Tuning a helical minibinder against an OmpR/PhoB-type domain

The surface covered by this binder is rich in tyrosines, has a few charged side chains, and includes the end of a helix and the loop beyond it, where backbone groups are open to hydrogen bonding. It belongs to an OmpR/PhoB-type domain-containing protein from the Terrabacteria group. All structures here are predicted, and the binding outcomes are computed from their interfaces rather than measured.

The target sequence is: MTFKDLTLNLATYQATVGSAPIDLTYMEYELLRFFVTNSGRVWSREQLLSRVWGYDYFGGARTVDVHVRRLRAKLGEERASWIATVRSVGYRFG

The starting binder, 88 residues long, is: SSKEEKKLRKEVRDLVAEVIDLLEKIFAKKTLDIKKAKKILRKLEKMYKKLEKAKESKKIRRLKRAVKREIRRVKRVLKVLEAKAAAQ

Predicted structure:
């Protein structure tokens, strides 16, 4: 699975940008995988919580925001814009 | 009644948290902990059967869907772990 110079190996749970590995936690990997799979779509924080973390996850919407911030940092400044904030709605990838 | 549903909701919530915690540990240490993954899969399947025996309601249907999602999540990771073990 690829997006620009990002590669997600679904058989190994490994992620790279260019040739450099990105060290993602499990939930960071799953959130990024969800974004890449659904590129171009806008998702509310509640939708992301439900689709990625699952039913009644008590971390709440802040969990999504924390993980987006961590992903942006791990992707690096030039690639952080791939995860766009859609004001008053949520997040979009691509 | 709502007391039984609240108890089942708490059990599912705790099990979801347990799944995520286990998967984070497996992922962080890059370990092939197939045994622990299979054990939590069995817990999830038992929880699903328990929910099937409960009186049907919108809340019980939501809990069933949540547990099914976790079963799929654990099965995906288990497939990766088993493939890595076979490749050694």
């Amino acid at each position: 699975m690829t997006f620009k110079d990002l590669t997600l190996n679904l058989a190994t749970y490994q992620a790279t940008v260019g040739s450099a590995p990105i060290d993602l936690t499990y939930m960071e990997y799953e959130l990024l995988r969800f974004f890449v799979t659904n590129s171009g779509r806008v998702w509310s924080r509640e939708q992301l919580l439900s689709r990625v973390w699952g039913y009644d996850y008590f971390g709440g919407a802040r969990t999504v925001d924390v993980h987006v911030r961590r992903l942006r940092a791990k992707l690096g400044e030039e690639r952080a814009s791939w995860i766009a904030t859609v004001r008053s709605v949520g997040y979009r990838f691509g | 009644s709502s007391k039984e549903e609240k108890k089942l909701r708490k059990e599912v919530r705790d099990l979801v948290a347990e799944v995520i915690d286990l998967l984070e540990k497996i992922f962080a240490k890059k370990t092939l902990d197939i045994k622990k993954a299979k054990k939590i899969l069995r817990k999830l399947e038992k929880m699903y059967k328990k929910l099937e025996k409960a009186k049907e309601s919108k809340k019980i249907r939501r809990l069933k869907r949540a547990v099914k999602r976790e079963i799929r999540r654990v099965k995906r990771v288990l497939k990766v772990l088993e493939a890595k073990a076979a490749a050694q």

The binder's first helix runs past target Y26, M27 and F58, while its third reaches from target Y55 to Y13. Substitutions always refer to the binder. Each mutant is compared with the baseline, the best design so far.

We begin with K36R+L63F+R76E. Binder K36 has no stable contact, L63 rests on target Y55, and R76 forms a salt bridge with target E30 near the like-charged R33. Predicted binding is reduced. F63 leaves Y55, E76 only grazes target Y13, and binder R73 slips off target Y26, so lost contacts may be going unreplaced.

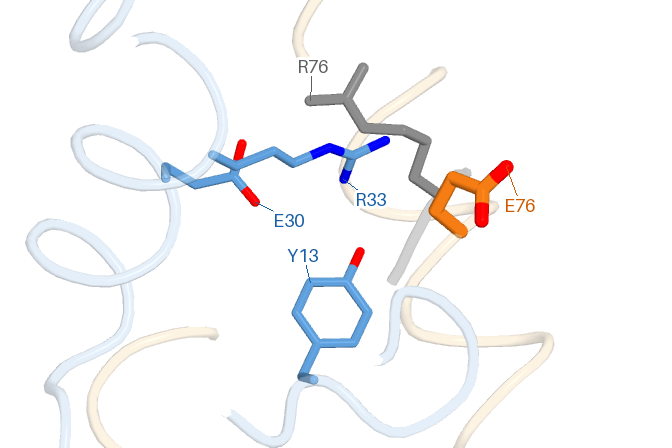
R76E near target Y13, E30 and R33, with the old side chain gray, the new one orange and target residues blue. Throughout, dashed lines are the polar contacts of just the one model drawn; the discussion ignores those that don't recur across predictions.

In L23M+V77T+K84T, binder L23 starts against target Y26, V77 against Y13 and Y26, and K84 at the edge of T12. The mutant is predicted to diminish binding. M23 keeps its contact and T84 grazes target A11, while T77 trades its packing for a hydrogen bond to Y13, perhaps a poor exchange.

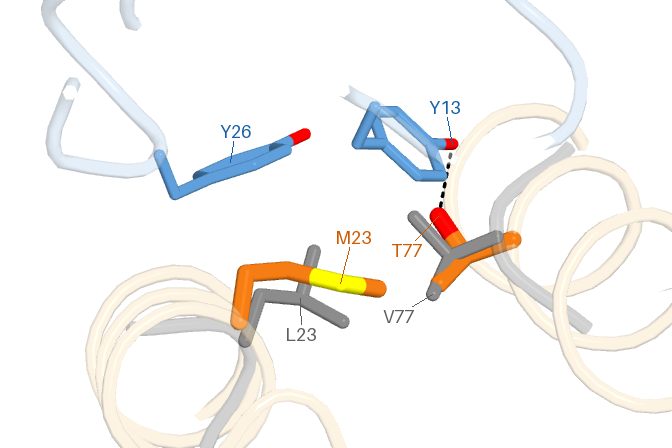
V77T and L23M with target Y13 and Y26.

F27L+A66R+E70L replaces a ring nestled among target Y13, L24, T25, Y26 and Y29, an alanine against Y55, and a glutamate brushing W53 and G54. Predicted binding falls steeply. No reliable bound arrangement emerges, so we can only suspect the lost ring or crowding at position 66.

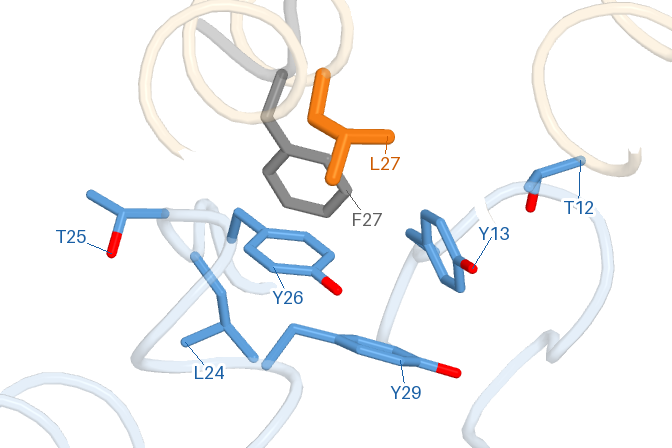
F27L among target T12, Y13, L24, T25, Y26 and Y29.

R9F+L63I+A66I alters R9, salt-bridged to target D56, and two residues that lean on target Y55. Predicted binding is reduced. F9 finds target Y57 and F58, but neither isoleucine holds Y55, possibly because side chains branched so near the backbone fit badly there.

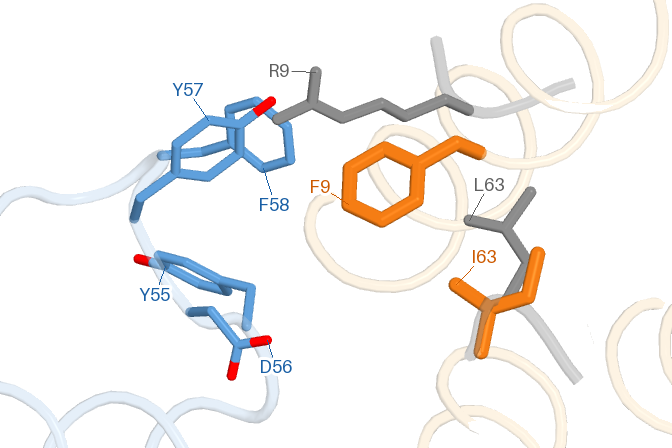
R9F and L63I beside target Y55, D56, Y57 and F58.

L63F+R69F+R76E revisits the Y55 contact and the E30 salt bridge, and also changes R69, which lies on target R51 and hydrogen bonds to its backbone. This combination is predicted to boost binding and becomes the baseline. F69 covers target R51, W53 and G54, E76 pairs with target R33 despite nearby E30, and F63 makes no stable contact. The first mutant shared two of these substitutions, which points to R69F, although K36R also differs between them.

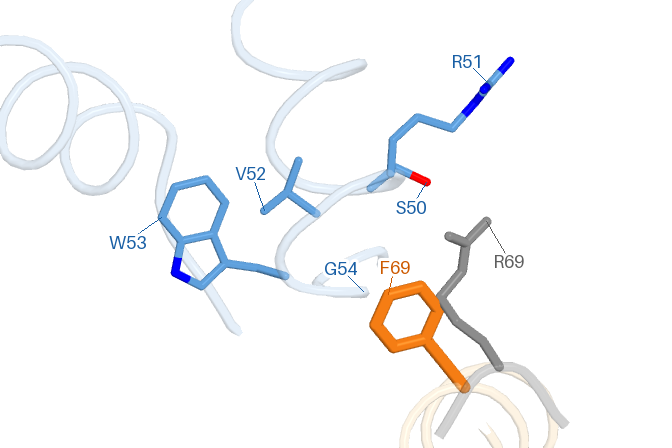
R69F with target S50 through G54.

Next comes R13E+A66F+R73K. Binder R13 lies on target F58, A66 now lacks a stable contact, and R73 rests on target Y26 while hydrogen bonding to the V52 and W53 backbone. Predicted binding is sharply reduced. The complex cannot be modelled confidently. Lysine may fail to reproduce arginine's spread of hydrogen bonds, though either other change could be responsible.

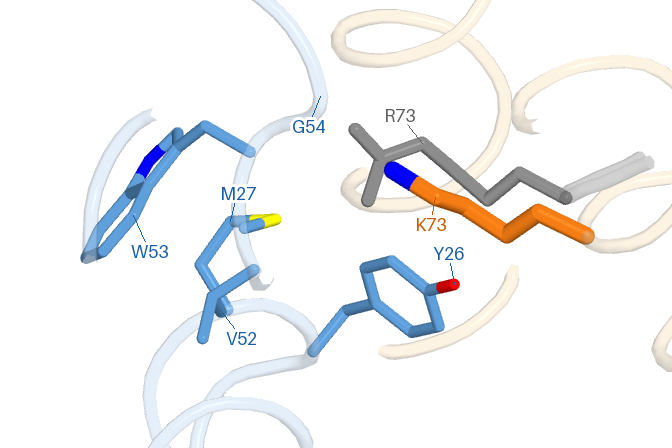
R73K near target Y26, M27, V52, W53 and G54.

R9M+F69M+V77A changes R9, now just brushing target F58, the ring over R51, W53 and G54, and the valine against Y13 and Y26. Predicted binding is essentially unchanged, and the baseline stays. M9 has no stable contact, M69 still covers target R51 and G54, and the A77 backbone hydrogen bonds to Y13. Binder R73 loses its bond to target W53, suggesting that this bond alone is not decisive.

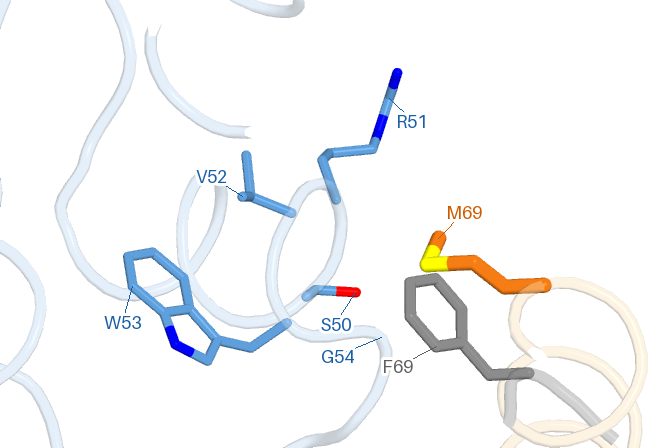
F69M with target S50 through G54.

In I40M+K59I+E70Q, only E70 starts with any contact, a faint one with target W53. Predicted binding is improved, and all three substitutions carry forward. Q70 hydrogen bonds to the W53 backbone, while M40 and I59 make no stable contact. An amide can donate a hydrogen bond where a carboxylate cannot, which plausibly explains the gain.

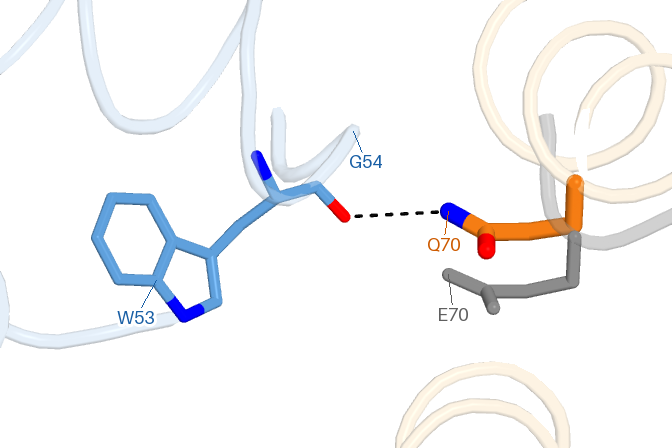
E70Q beside target W53 and G54.

E24V+R73I+V77S changes three residues that touch target Y26. Binder E24 also hydrogen bonds to the target backbone at Y26 and M27, and R73 at V52 and W53. The mutant is predicted to diminish binding greatly. It has no dependable placement, probably because valine and isoleucine side chains cannot supply those bonds.

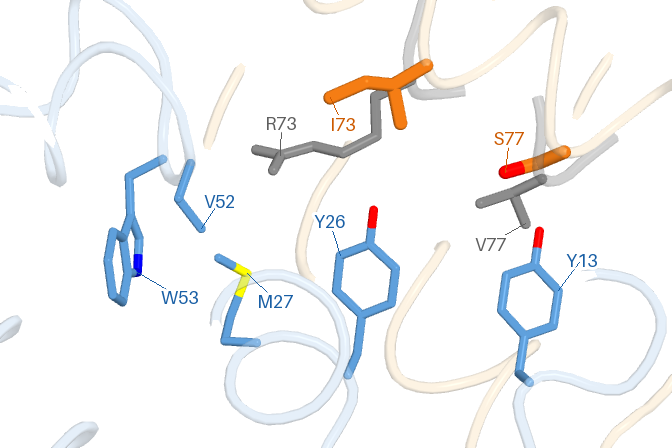
R73I and V77S with target Y13, Y26, M27, V52 and W53.

E24R+F27R+F69M alters the same glutamate, the ring against target Y13 and Y26, and the ring over R51, V52 and G54. Predicted binding drops a long way. R24 loses the backbone bonds, whereas R27 keeps both tyrosine contacts and bonds to the target backbone at Y13 and L24. M69 covers R51 and G54 as it did when tolerated earlier, so suspicion falls on the arginines, especially R24.

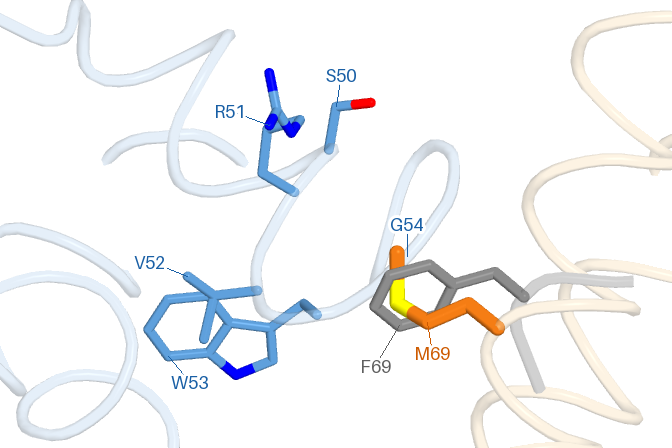
F69M alongside target S50 through G54.

For R9K+I20L+K25E, binder R9 begins on target F58, I20 on M27, and K25 without a stable contact. The trio is predicted to boost binding and is kept. K9 lies across target Y57 and F58, L20 lightly touches M27, W53 and Y55, and E25 stays clear. Binder R73 also gains packing against W53, so the benefit may come from a snugger overall fit.

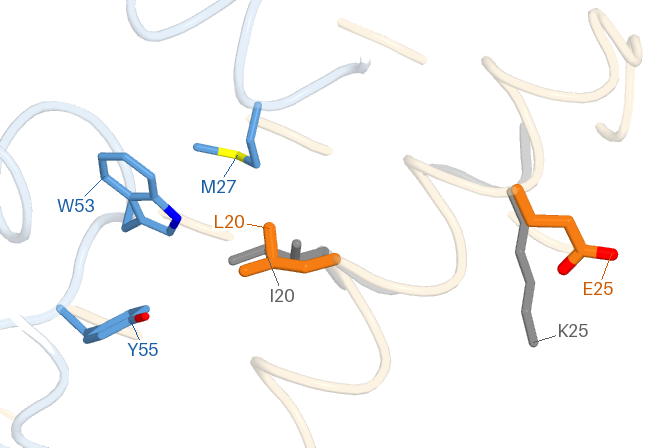
I20L and K25E with target M27, W53 and Y55.

L23F+F27E+Q70H replaces a leucine on target Y26, the ring on Y13 and Y26, and the glutamine bonded to W53. Predicted binding is much reduced. No trustworthy complex is obtained. Burying a carboxylate between the tyrosines could be costly, but the three changes cannot be separated.

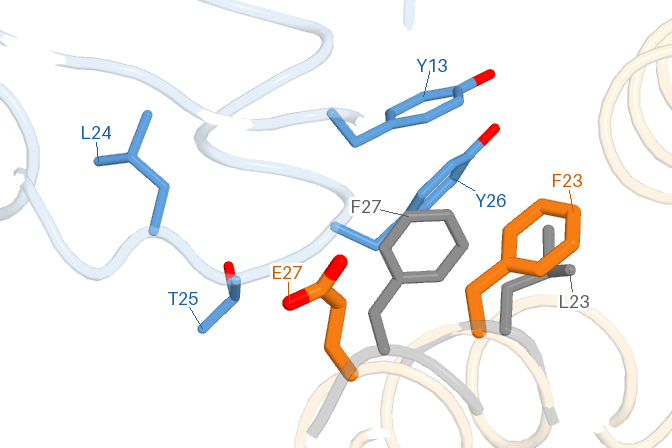
F27E and L23F, overlaid on the baseline pose, with target Y13, L24, T25 and Y26.

R13K+E24Q+R73E changes the arginine on target F58 and both backbone-binding residues flanking target Y26. A large loss of binding is predicted. K13 keeps F58, but Q24 retains only the Y26 backbone bond. E73 bonds to Y26, abandons target V52 and W53, and sits near E30, where repulsion probably adds to the damage.

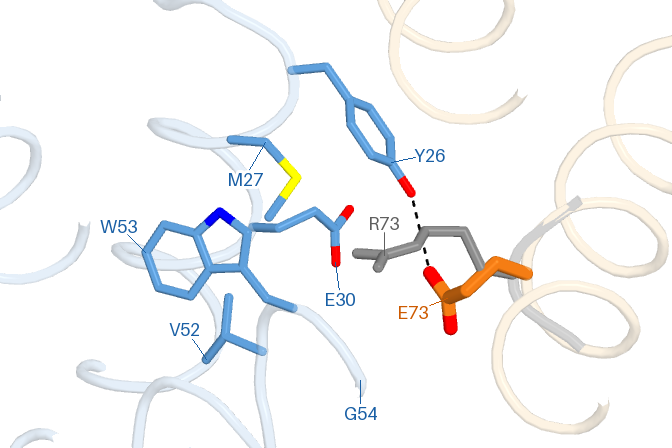
R73E near target Y26, M27, E30, V52, W53 and G54.

Now consider R62E+F63V+F69I. In this baseline R62 grips target D56 by a salt bridge and a backbone bond and touches Y57, F63 lies on Y57 and F58, and F69 spans R51 through G54. Predicted binding is strongly reduced. E62 shifts to target Y55, V63 only grazes it, and I69 barely reaches S50. Binder K9 and V12 lose their contacts too, suggesting that the hold on the loop has loosened.

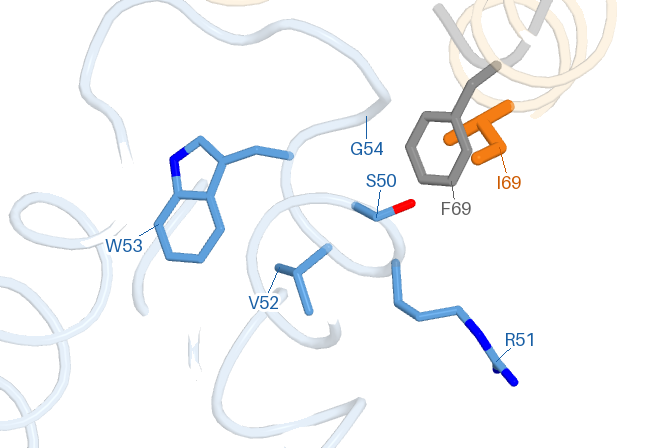
F69I with target S50 through G54.

V16Y+I59Y+V77L enlarges three residues that rest on target Y55, Y57 and Y26, respectively. The result is a severe drop in predicted binding. Y16 keeps Y55 and bonds to the target W53 backbone, but Y59 loses contact and L77 merely brushes Y13. Binder F63 and R73 also shed packing, as though the extra bulk pushes the surfaces out of register.

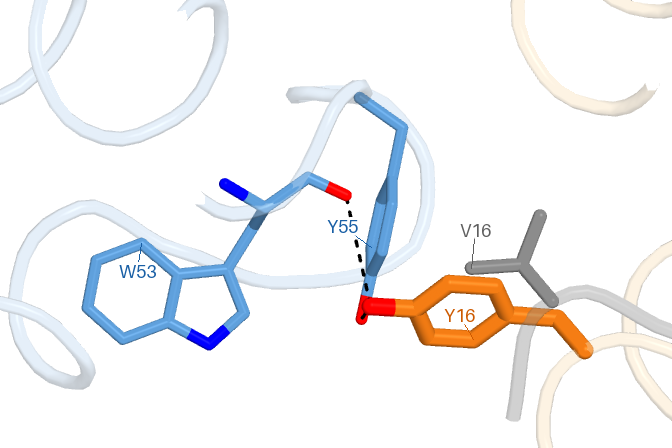
V16Y beside target W53 and Y55.

E24Q+F27N+F63E changes the glutamate bonded to target Y26 and M27, the ring on Y13 and Y26, and the ring on Y57 and F58. It is predicted to diminish binding. Q24 again misses the M27 bond, N27 gives up Y13 while bonding to the target L24 backbone, and E63 bonds to Y55. These new polar contacts apparently do not repay the lost packing.

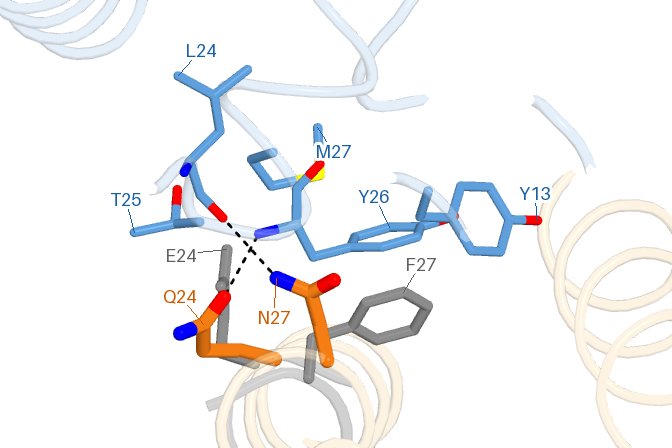
F27N and E24Q with target Y13 and L24 through M27.

R62K+F63L+F69K replaces the arginine on target D56 and Y57 and the two rings that cover R51 through G54, Y57 and F58. Predicted binding is reduced. K62 keeps only the salt bridge, L63 loses contact, and K69 bonds to the R51 backbone while touching G54. Binder K9 and V12 again let go, so thinner coverage of the loop is a likely cause.

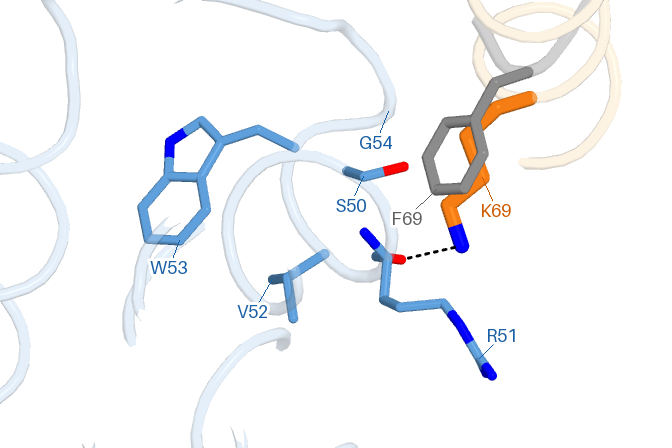
F69K with target S50 through G54.

The best design overall carries R9K+I20L+K25E+I40M+K59I+L63F+R69F+E70Q+R76E. Its predicted binding is far better than that of the start, and its interface is modelled with confidence.

Its sequence is: SSKEEKKLKKEVRDLVAEVLDLLEEIFAKKTLDIKKAKKMLRKLEKMYKKLEKAKESKIIRRFKRAVKFQIRRVKEVLKVLEAKAAAQ

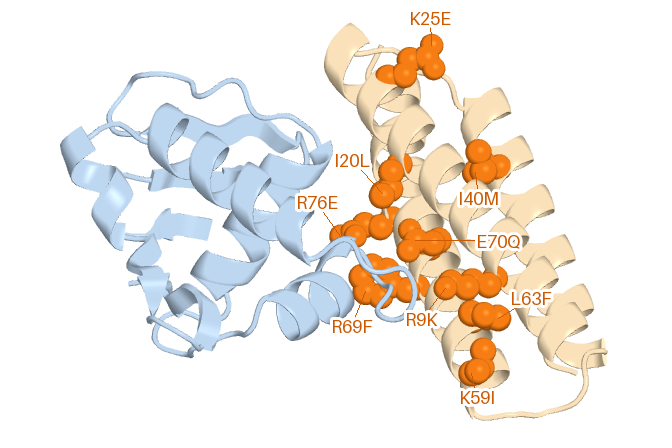
The whole final complex, with the target pale blue, the binder pale orange and side chains that differ from the start as orange spheres.

Because substitutions came in groups, the lessons for single positions are inferences. The predictions favor a binder that pairs with exposed target backbone and packs against the surrounding rings. Binder E24 accepts hydrogen bonds at target Y26 and M27, R73 donates them at V52 and W53, and Q70 adds another at W53. Binder F27 covers target Y13 and Y26, helped by L23, V77 and V80. Position 69 suits phenylalanine over target R51 through G54, with methionine tolerated in one setting. Along the target's Y55 to F58 loop, the models favor K9, V12, R13, V16, I59 and F63 for packing and R62 for pairing with D56, while binder E76 meets target R33.

The predictions argue against replacing binder E24, F27, R62 or R73, even with close relatives, and against extra bulk at 16, 66 or 77. A new hydrogen bond seldom seems worth the packing it displaces on this surface.